Biochemist: What is the target, and where does the binder sit?

Structural biologist: It is a TfoX N-terminal domain-containing protein from Chloroflexota, possibly just one domain of it. Our nanobody sits on a patch of strands and loops bearing aromatic side chains and lysines. All structures and binding changes here are computed predictions, not experimental observations.

Biochemist: Here is the target: MAEPYLKMLTEMIASFKLPIQDDVLLECKHFFSGAALYANGKICASLTPAGFGLKLPEEVRDRLFEEGEGKELRYFDAAPVKREYVVLSQSVVDDPERLNSLLKLSIGYVVEGSRAA

And the starting nanobody, our first working design: QVQLVESGGGSVQAGGSLRLSCAASGSTFSLLDMGWYRQAPGKQRELVAAIYASGRADYADFVKGRFTISRDNAKNTVYLQMNSLKPEDTAVYYCKAEDLDAPYSDGIPDYWGQGTQVTVSS

Predicted complex (target, then binder):
Amino acid sequence: MAEPYLKMLTEMIASFKLPIQDDVLLECKHFFSGAALYANGKICASLTPAGFGLKLPEEVRDRLFEEGEGKELRYFDAAPVKREYVVLSQSVVDDPERLNSLLKLSIGYVVEGSRAA
Amino acid sequence: QVQLVESGGGSVQAGGSLRLSCAASGSTFSLLDMGWYRQAPGKQRELVAAIYASGRADYADFVKGRFTISRDNAKNTVYLQMNSLKPEDTAVYYCKAEDLDAPYSDGIPDYWGQGTQVTVSS
Repeated sequence: MAEPYLKMLTEMIASFKLPIQDDVLLECKHFFSGAALYANGKICASLTPAGFGLKLPEEVRDRLFEEGEGKELRYFDAAPVKREYVVLSQSVVDDPERLNSLLKLSIGYVVEGSRAA
Repeated sequence: QVQLVESGGGSVQAGGSLRLSCAASGSTFSLLDMGWYRQAPGKQRELVAAIYASGRADYADFVKGRFTISRDNAKNTVYLQMNSLKPEDTAVYYCKAEDLDAPYSDGIPDYWGQGTQVTVSS
């Protein structure tokens, strides 16, 4: 039986026409709490009971927080904040253009590493 | 780095009980998600039970009601109490840990024990 988060994440990613860079491999992987998206072996997103969390550059995260469209990621109440992530609001997740744009930013951010240094 | 050591395996008659233990070291145990997998000869490794850092537990459908997973954060140990054992439960049982609190990194580190044999005879 398929784990619900892995199936959900895989279907979400498959529904988008993400930018194709010849050297970017996308892979969805299961872990105990849910599923995660990896770009070239680097985690960029997770789908868990805590929501859909996405690694993003600091300025993007700050704007999402200011607009009420994101919150901090904690995998459970006592867990540390995962500072590089934003849990997207449902309104953003339900907007294909915005979600696709944020996914592209996240993939680029993670693959490029410290490009904005 | 997390090291996991399983114990408590052995041979038992059908209907019997065993309690598996998995002692963890090398990280903040209370922040680990832990679980048990098993692998019978010729089969793929399959999830048996998981216990999250929150304390919540999940069970595979085939073992629900017979097995109980628990954790003791003071002893850095997770347990699998296995009751009403059936010959079909014969397998090597593996402990797994996932470290959700790992430093900001490229992934979610995971760790496996070496396994402990459980044999249930009819």

Numbering is sequential along each chain, not by an antibody scheme, and every change is to the nanobody. What does Asp106 to Asn in CDR3 do?

Structural biologist: It gives a predicted loss. Asp106 rests against target Lys42 and forms a backbone hydrogen bond with target Ile43. Removing a negative charge beside a lysine may cost attraction, but the variant's placement is too uncertain to tell.

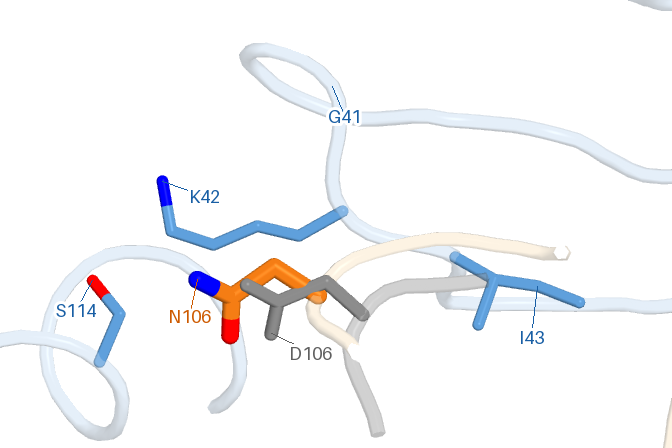
Asp106 to Asn near target Lys42 and Ile43, with the old side chain gray, the new one orange and target residues blue. Here and below, any dashes link polar atoms that lie close in one sampled model; the discussion ignores those that don't recur across predictions.

Biochemist: What about Gly35 to Val, Tyr52 to Met and Gly107 to Phe?

Structural biologist: Predicted binding is greatly reduced, with no reliable placement. In CDR2, Tyr52 lies against target Phe32 and hydrogen-bonds to its backbone; methionine lacks both ring and hydroxyl. Replacing the glycines, at the edge of the contact, could also cause crowding.

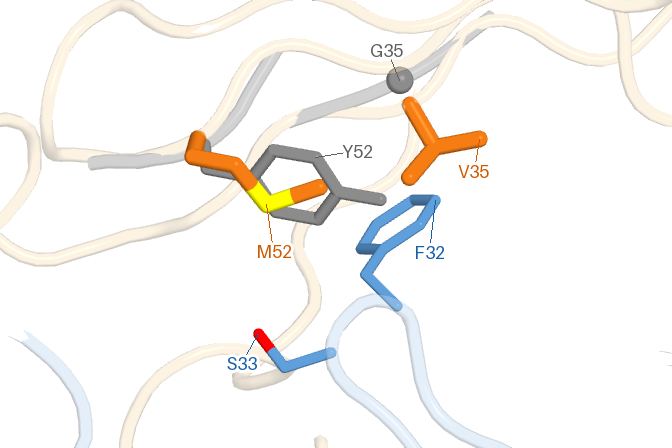
Tyr52 to Met and Gly35 to Val by target Phe32 and Ser33, overlaid on the earlier pose.

Biochemist: And Leu100 to Pro, in CDR3?

Structural biologist: That is expected to hurt badly, and no dependable complex emerges. Leu100 contacts target Phe31 and Tyr75, and its backbone hydrogen-bonds to target Lys82. Proline reaches less far and restricts the backbone, which may distort the loop.

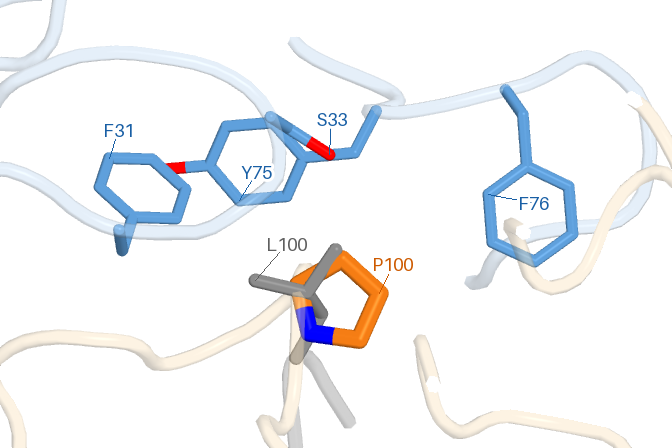
Leu100 to Pro near target Phe31 and Tyr75, overlaid on the earlier pose.

Biochemist: Suppose we combine Lys96 to Val, Leu100 to Tyr and Asp106 to Tyr.

Structural biologist: The result is a large predicted loss, with the new contacts unclear. Valine may be too short to reach target Phe32 as Lys96 does, and the tyrosines may not fit by target Phe31 and Lys42. Any of these could be responsible.

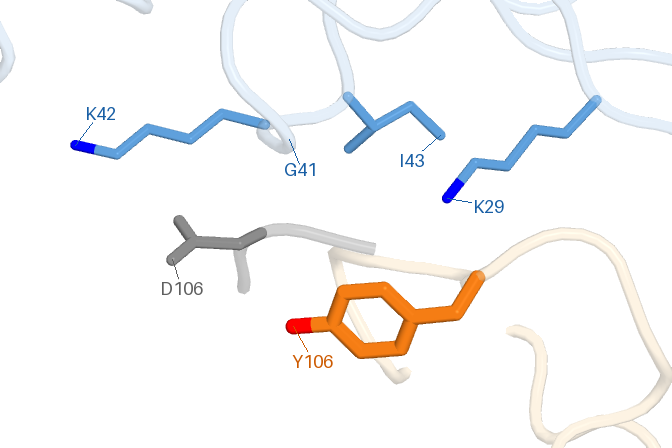
Asp106 to Tyr near target Lys42 and Ile43, overlaid on the earlier pose.

Biochemist: How does Ala50 to Pro fare, in CDR2?

Structural biologist: It brings a predicted gain. Ala50 touches target Phe32; proline keeps that contact and also reaches target Met1. Its nonpolar ring plausibly fills the space between these hydrophobic residues better. This variant becomes the working design.

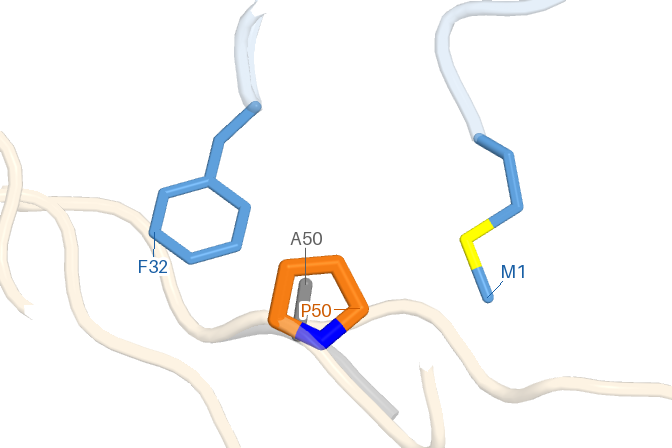
Ala50 to Pro beside target Met1 and Phe32.

Biochemist: What if we add Ser30 to Phe, Ala53 to Phe and Asp101 to Tyr?

Structural biologist: The set is predicted to be very harmful, leaving the binding position unsettled. Ser30 in CDR1 grazes target Phe76, Ala53 rests on it, and Asp101 meets target Pro80. Large rings may overcrowd this target loop, though no single change is isolated.

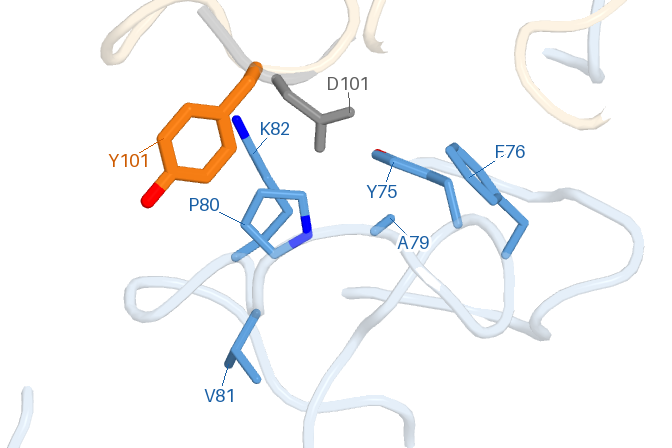
Asp101 to Tyr near target Phe76 and Pro80, overlaid on the earlier pose.

Biochemist: Take Asp33 to Ser, Tyr52 to Phe and Ser54 to Asp.

Structural biologist: Predicted binding is sharply reduced. The new Ser33 and Phe52 still touch target Phe32, but Asp33's hydrogen bond to target Ser33 and Tyr52's to the Phe32 backbone are gone. Asp54 also lacks the serine's steady contact with target Phe76. Together, this suggests that nonpolar contact with Phe32 is not enough.

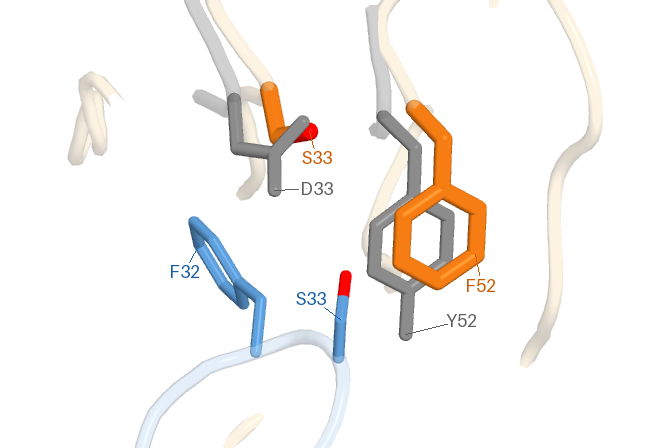
Tyr52 to Phe and Asp33 to Ser beside target Phe32 and Ser33.

Biochemist: And Met34 to Asp, Lys96 to Val and Ile108 to Trp?

Structural biologist: They are expected to hurt severely, and the complex is poorly defined. Ile108 fits against target Phe31 and Ile43, where tryptophan may be too big. Valine shortens a side chain touching target Phe32, and since Met34 hardly meets the target, a charge there might instead disturb the nanobody's fold.

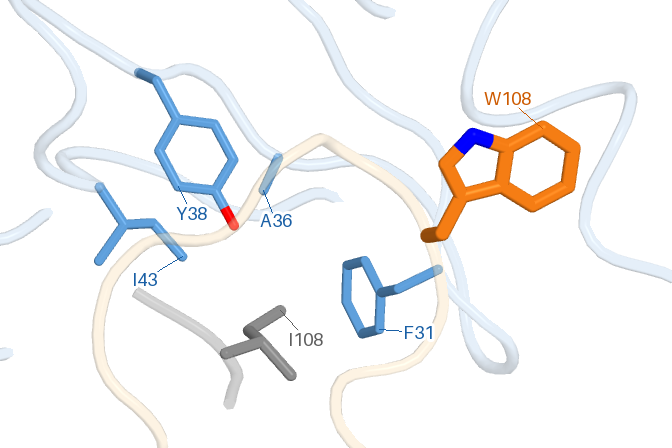
Ile108 to Trp near target Phe31 and Ile43, overlaid on the earlier pose.

Biochemist: What happens with Ser30 to Ala, Tyr52 to Thr and Tyr59 to Val?

Structural biologist: There is a large predicted loss, without a trustworthy placement. Ser30 and Tyr59 only brush target Phe76 and Met1, respectively. Shortening Tyr52, with its close hold on target Phe32, is therefore my main suspect, though unproven.

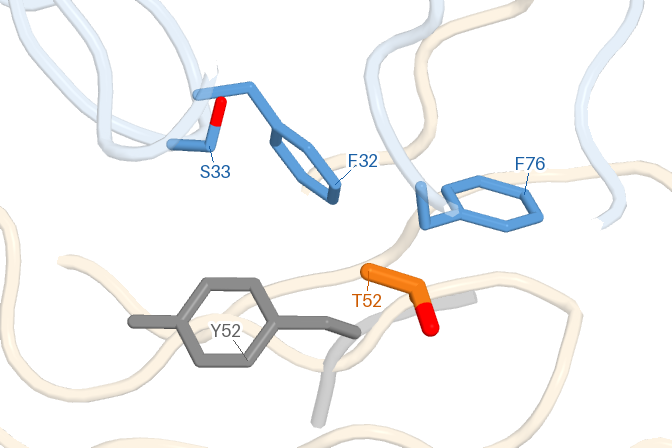
Tyr52 to Thr near target Phe32 and Ser33.

Biochemist: How about Asp101 to Asn, Asp106 to Asn and Gly107 to Tyr?

Structural biologist: Predicted binding is improved. Asn101 stays against target Pro80. Asn106 keeps its contact with target Lys42 and its backbone bond to target Ile43, but gives up the salt bridge to Lys42 that Asp106 makes in the working design. Tyr107 skims target Tyr38 and Ile43, as glycine does, and now Gly41 too. Nanobody Leu31 also gains contact with target Phe76.

Asp106 to Asn alone is a predicted loss in the starting design, so its effect may depend on its surroundings. The contacts don't single out a cause, and all three changes enter the working design.

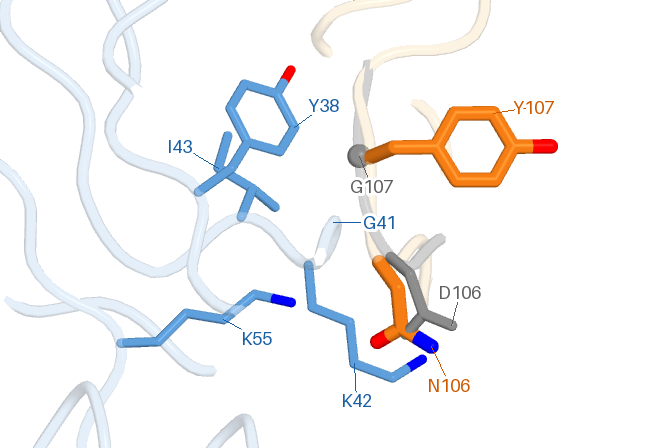
Asp106 to Asn and Gly107 to Tyr by target Tyr38, Gly41, Lys42 and Ile43.

Biochemist: From there, what about Leu100 to Pro, Ala102 to Ser and Ser105 to Ala?

Structural biologist: The combination is predicted to be very harmful, with no clear binding position. Ala102 and Ser105 hydrogen-bond to target Lys82 and Lys55 through their backbones, which these swaps could in principle preserve. Proline in place of Leu100, against target Phe31 and Tyr75, seems the likelier cause.

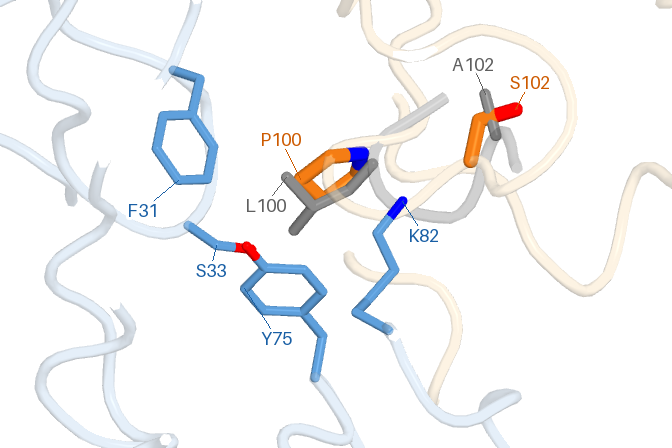
Leu100 to Pro and Ala102 to Ser near target Phe31, Tyr75 and Lys82, overlaid on the earlier pose.

Biochemist: And Leu100 to Pro alone in this design?

Structural biologist: That suffices for a large predicted loss and an uncertain placement. Here Leu100 has no hydrogen bond to target Lys82 to lose, which points toward loop shape or the contact with target Phe31 and Tyr75.

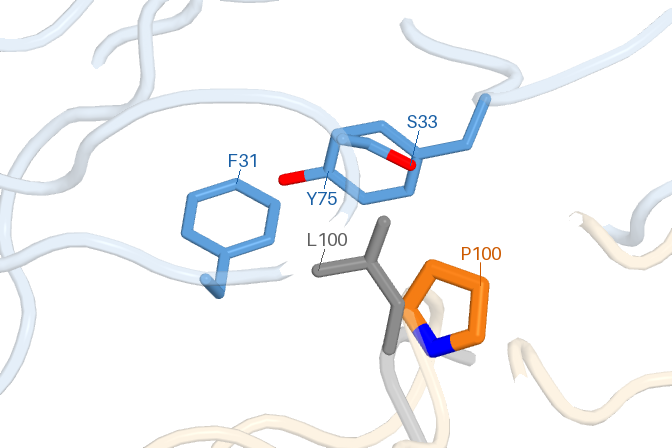
Leu100 to Pro by target Phe31 and Tyr75, overlaid on the earlier pose.

Biochemist: Consider Tyr52 to Pro, Ser54 to Asp and Glu98 to Asp.

Structural biologist: Predicted binding is heavily reduced, and the new contacts can't be trusted. Tyr52 and CDR3's Glu98 both hydrogen-bond to the backbone of target Phe32, and both replacements are shorter. Asp54 also puts a charge by target Phe76.

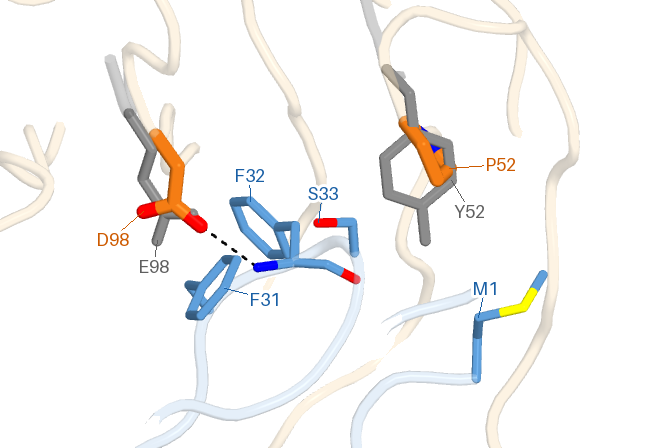
Glu98 to Asp and Tyr52 to Pro near target Phe31, Phe32 and Ser33.

Biochemist: What about Tyr52 to Pro and Glu98 to Asp with Ala102 to Ser?

Structural biologist: Those too are expected to hurt badly, with no firm placement. Ser54 is intact, so its replacement isn't needed for such a loss. The shared changes at target Phe32 look more suspect than the one by target Lys82.

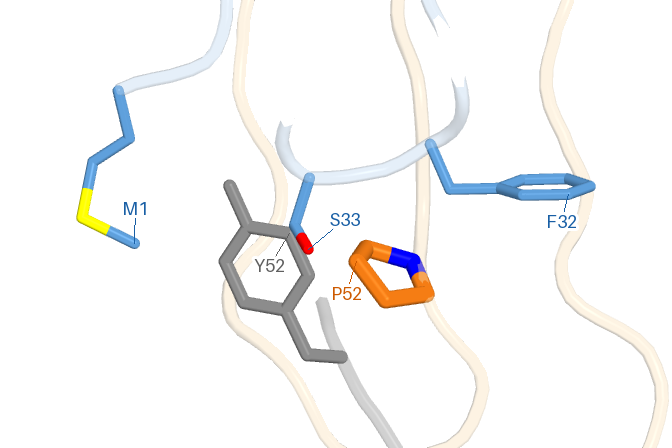
Tyr52 to Pro near target Phe32 and Ser33.

Biochemist: What does Glu98 to Asp do by itself?

Structural biologist: It causes a large predicted loss and leaves the complex ill-defined. Glu98 lies along target Phe31 and Phe32 while bonding to the latter's backbone. Aspartate keeps the charge but is one methylene shorter, so reach probably matters.

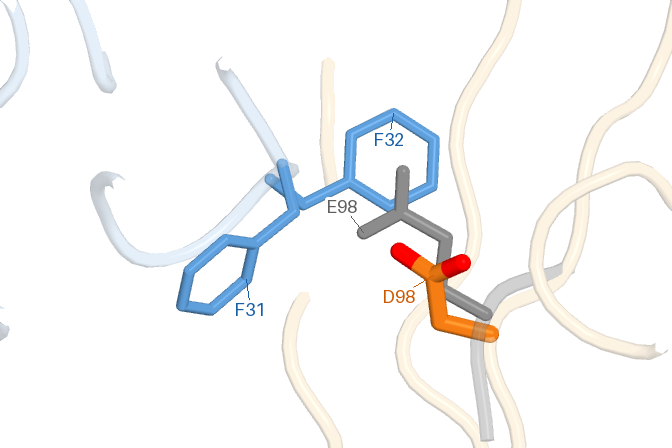
Glu98 to Asp beside target Phe31 and Phe32, overlaid on the earlier pose.

Biochemist: And Tyr52 to Pro by itself?

Structural biologist: It is predicted to be very harmful, again without a reliable complex. Proline can neither supply the hydrogen bond to target Phe32 nor match the tyrosine's spread over target Phe32 and Ser33. It may also bend CDR2.

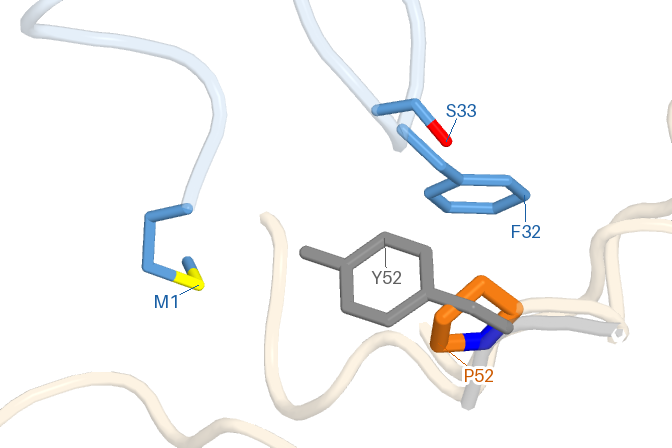
Tyr52 to Pro by target Phe32 and Ser33, overlaid on the earlier pose.

Biochemist: What if we revert Pro50 to Ala?

Structural biologist: Predicted binding is greatly reduced. Alanine still touches target Phe32 but not target Met1, and nanobody Leu31 loses contact with target Phe76. Proline may thus help seat the wider interface.

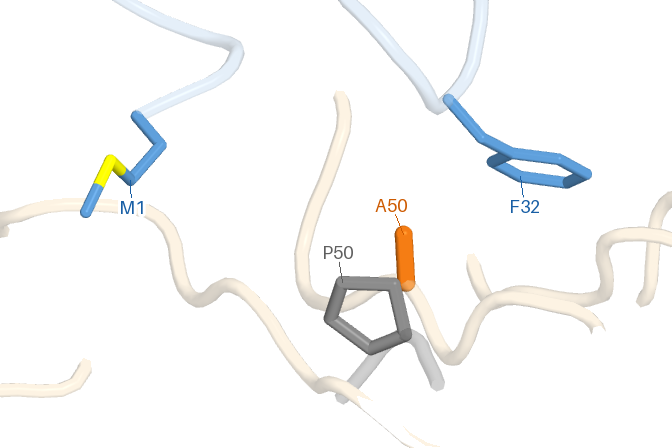
Pro50 to Ala beside target Met1 and Phe32.

Biochemist: And Leu100 to Met?

Structural biologist: That is predicted to be harmless, with no clear gain. Methionine keeps target Tyr75, loses target Phe31 and makes a backbone hydrogen bond to target Lys82. Nanobody Ile108 gains a backbone bond to target Tyr38, while nanobody Tyr52 and Asp58 lose their bonds to the backbones of target Phe32 and Met1. These shifts may cancel out, and the working design keeps leucine.

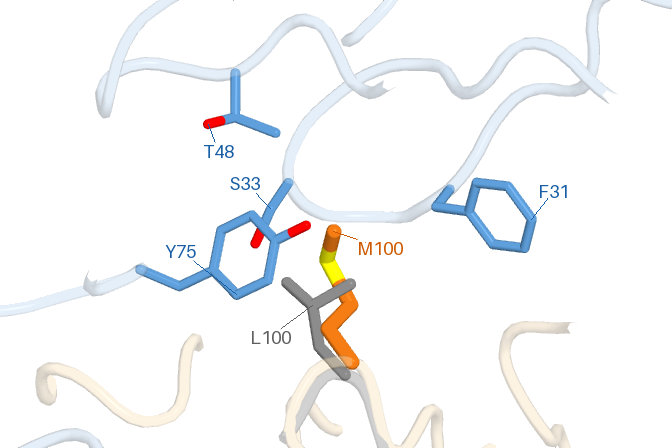
Leu100 to Met near target Phe31 and Tyr75.

Biochemist: Which design comes out best overall?

Structural biologist: The one with Ala50 to Pro, Asp101 to Asn, Asp106 to Asn and Gly107 to Tyr. It shows a large predicted gain over the start, with moderate confidence in the modelled interface.

Its sequence is: QVQLVESGGGSVQAGGSLRLSCAASGSTFSLLDMGWYRQAPGKQRELVAPIYASGRADYADFVKGRFTISRDNAKNTVYLQMNSLKPEDTAVYYCKAEDLNAPYSNYIPDYWGQGTQVTVSS

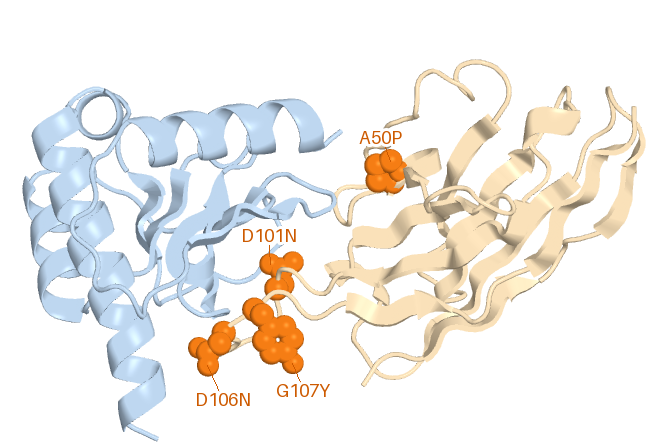
The final complex, with the target pale blue, the nanobody pale orange and side chains that differ from the start as orange spheres.

Biochemist: So what does this target want from a binder?

Structural biologist: The predictions favor a close fit around target Phe31 and Phe32. On the nanobody, that means Pro50 reaching target Met1 and Phe32, tyrosine's ring and hydroxyl at 52, and glutamate's full length at 98. Position 100 suits a flexible hydrophobic side chain, leucine or methionine, against target Tyr75.

Asp33, Lys96, Ile108 and the small residues at 53 and 54 seem worth keeping, though they change only in combinations. So do CDR3's backbone bonds to target Ile43, Lys55 and Lys82. Asn101, Asn106 and Tyr107 are supported only as a group.

The predictions argue against proline at 52 or 100, shortening Glu98 and returning to alanine at 50. More tentatively, they disfavor adding large rings beside target Phe76 and Pro80, or stripping the hydrogen bonds around target Phe32 and Ser33.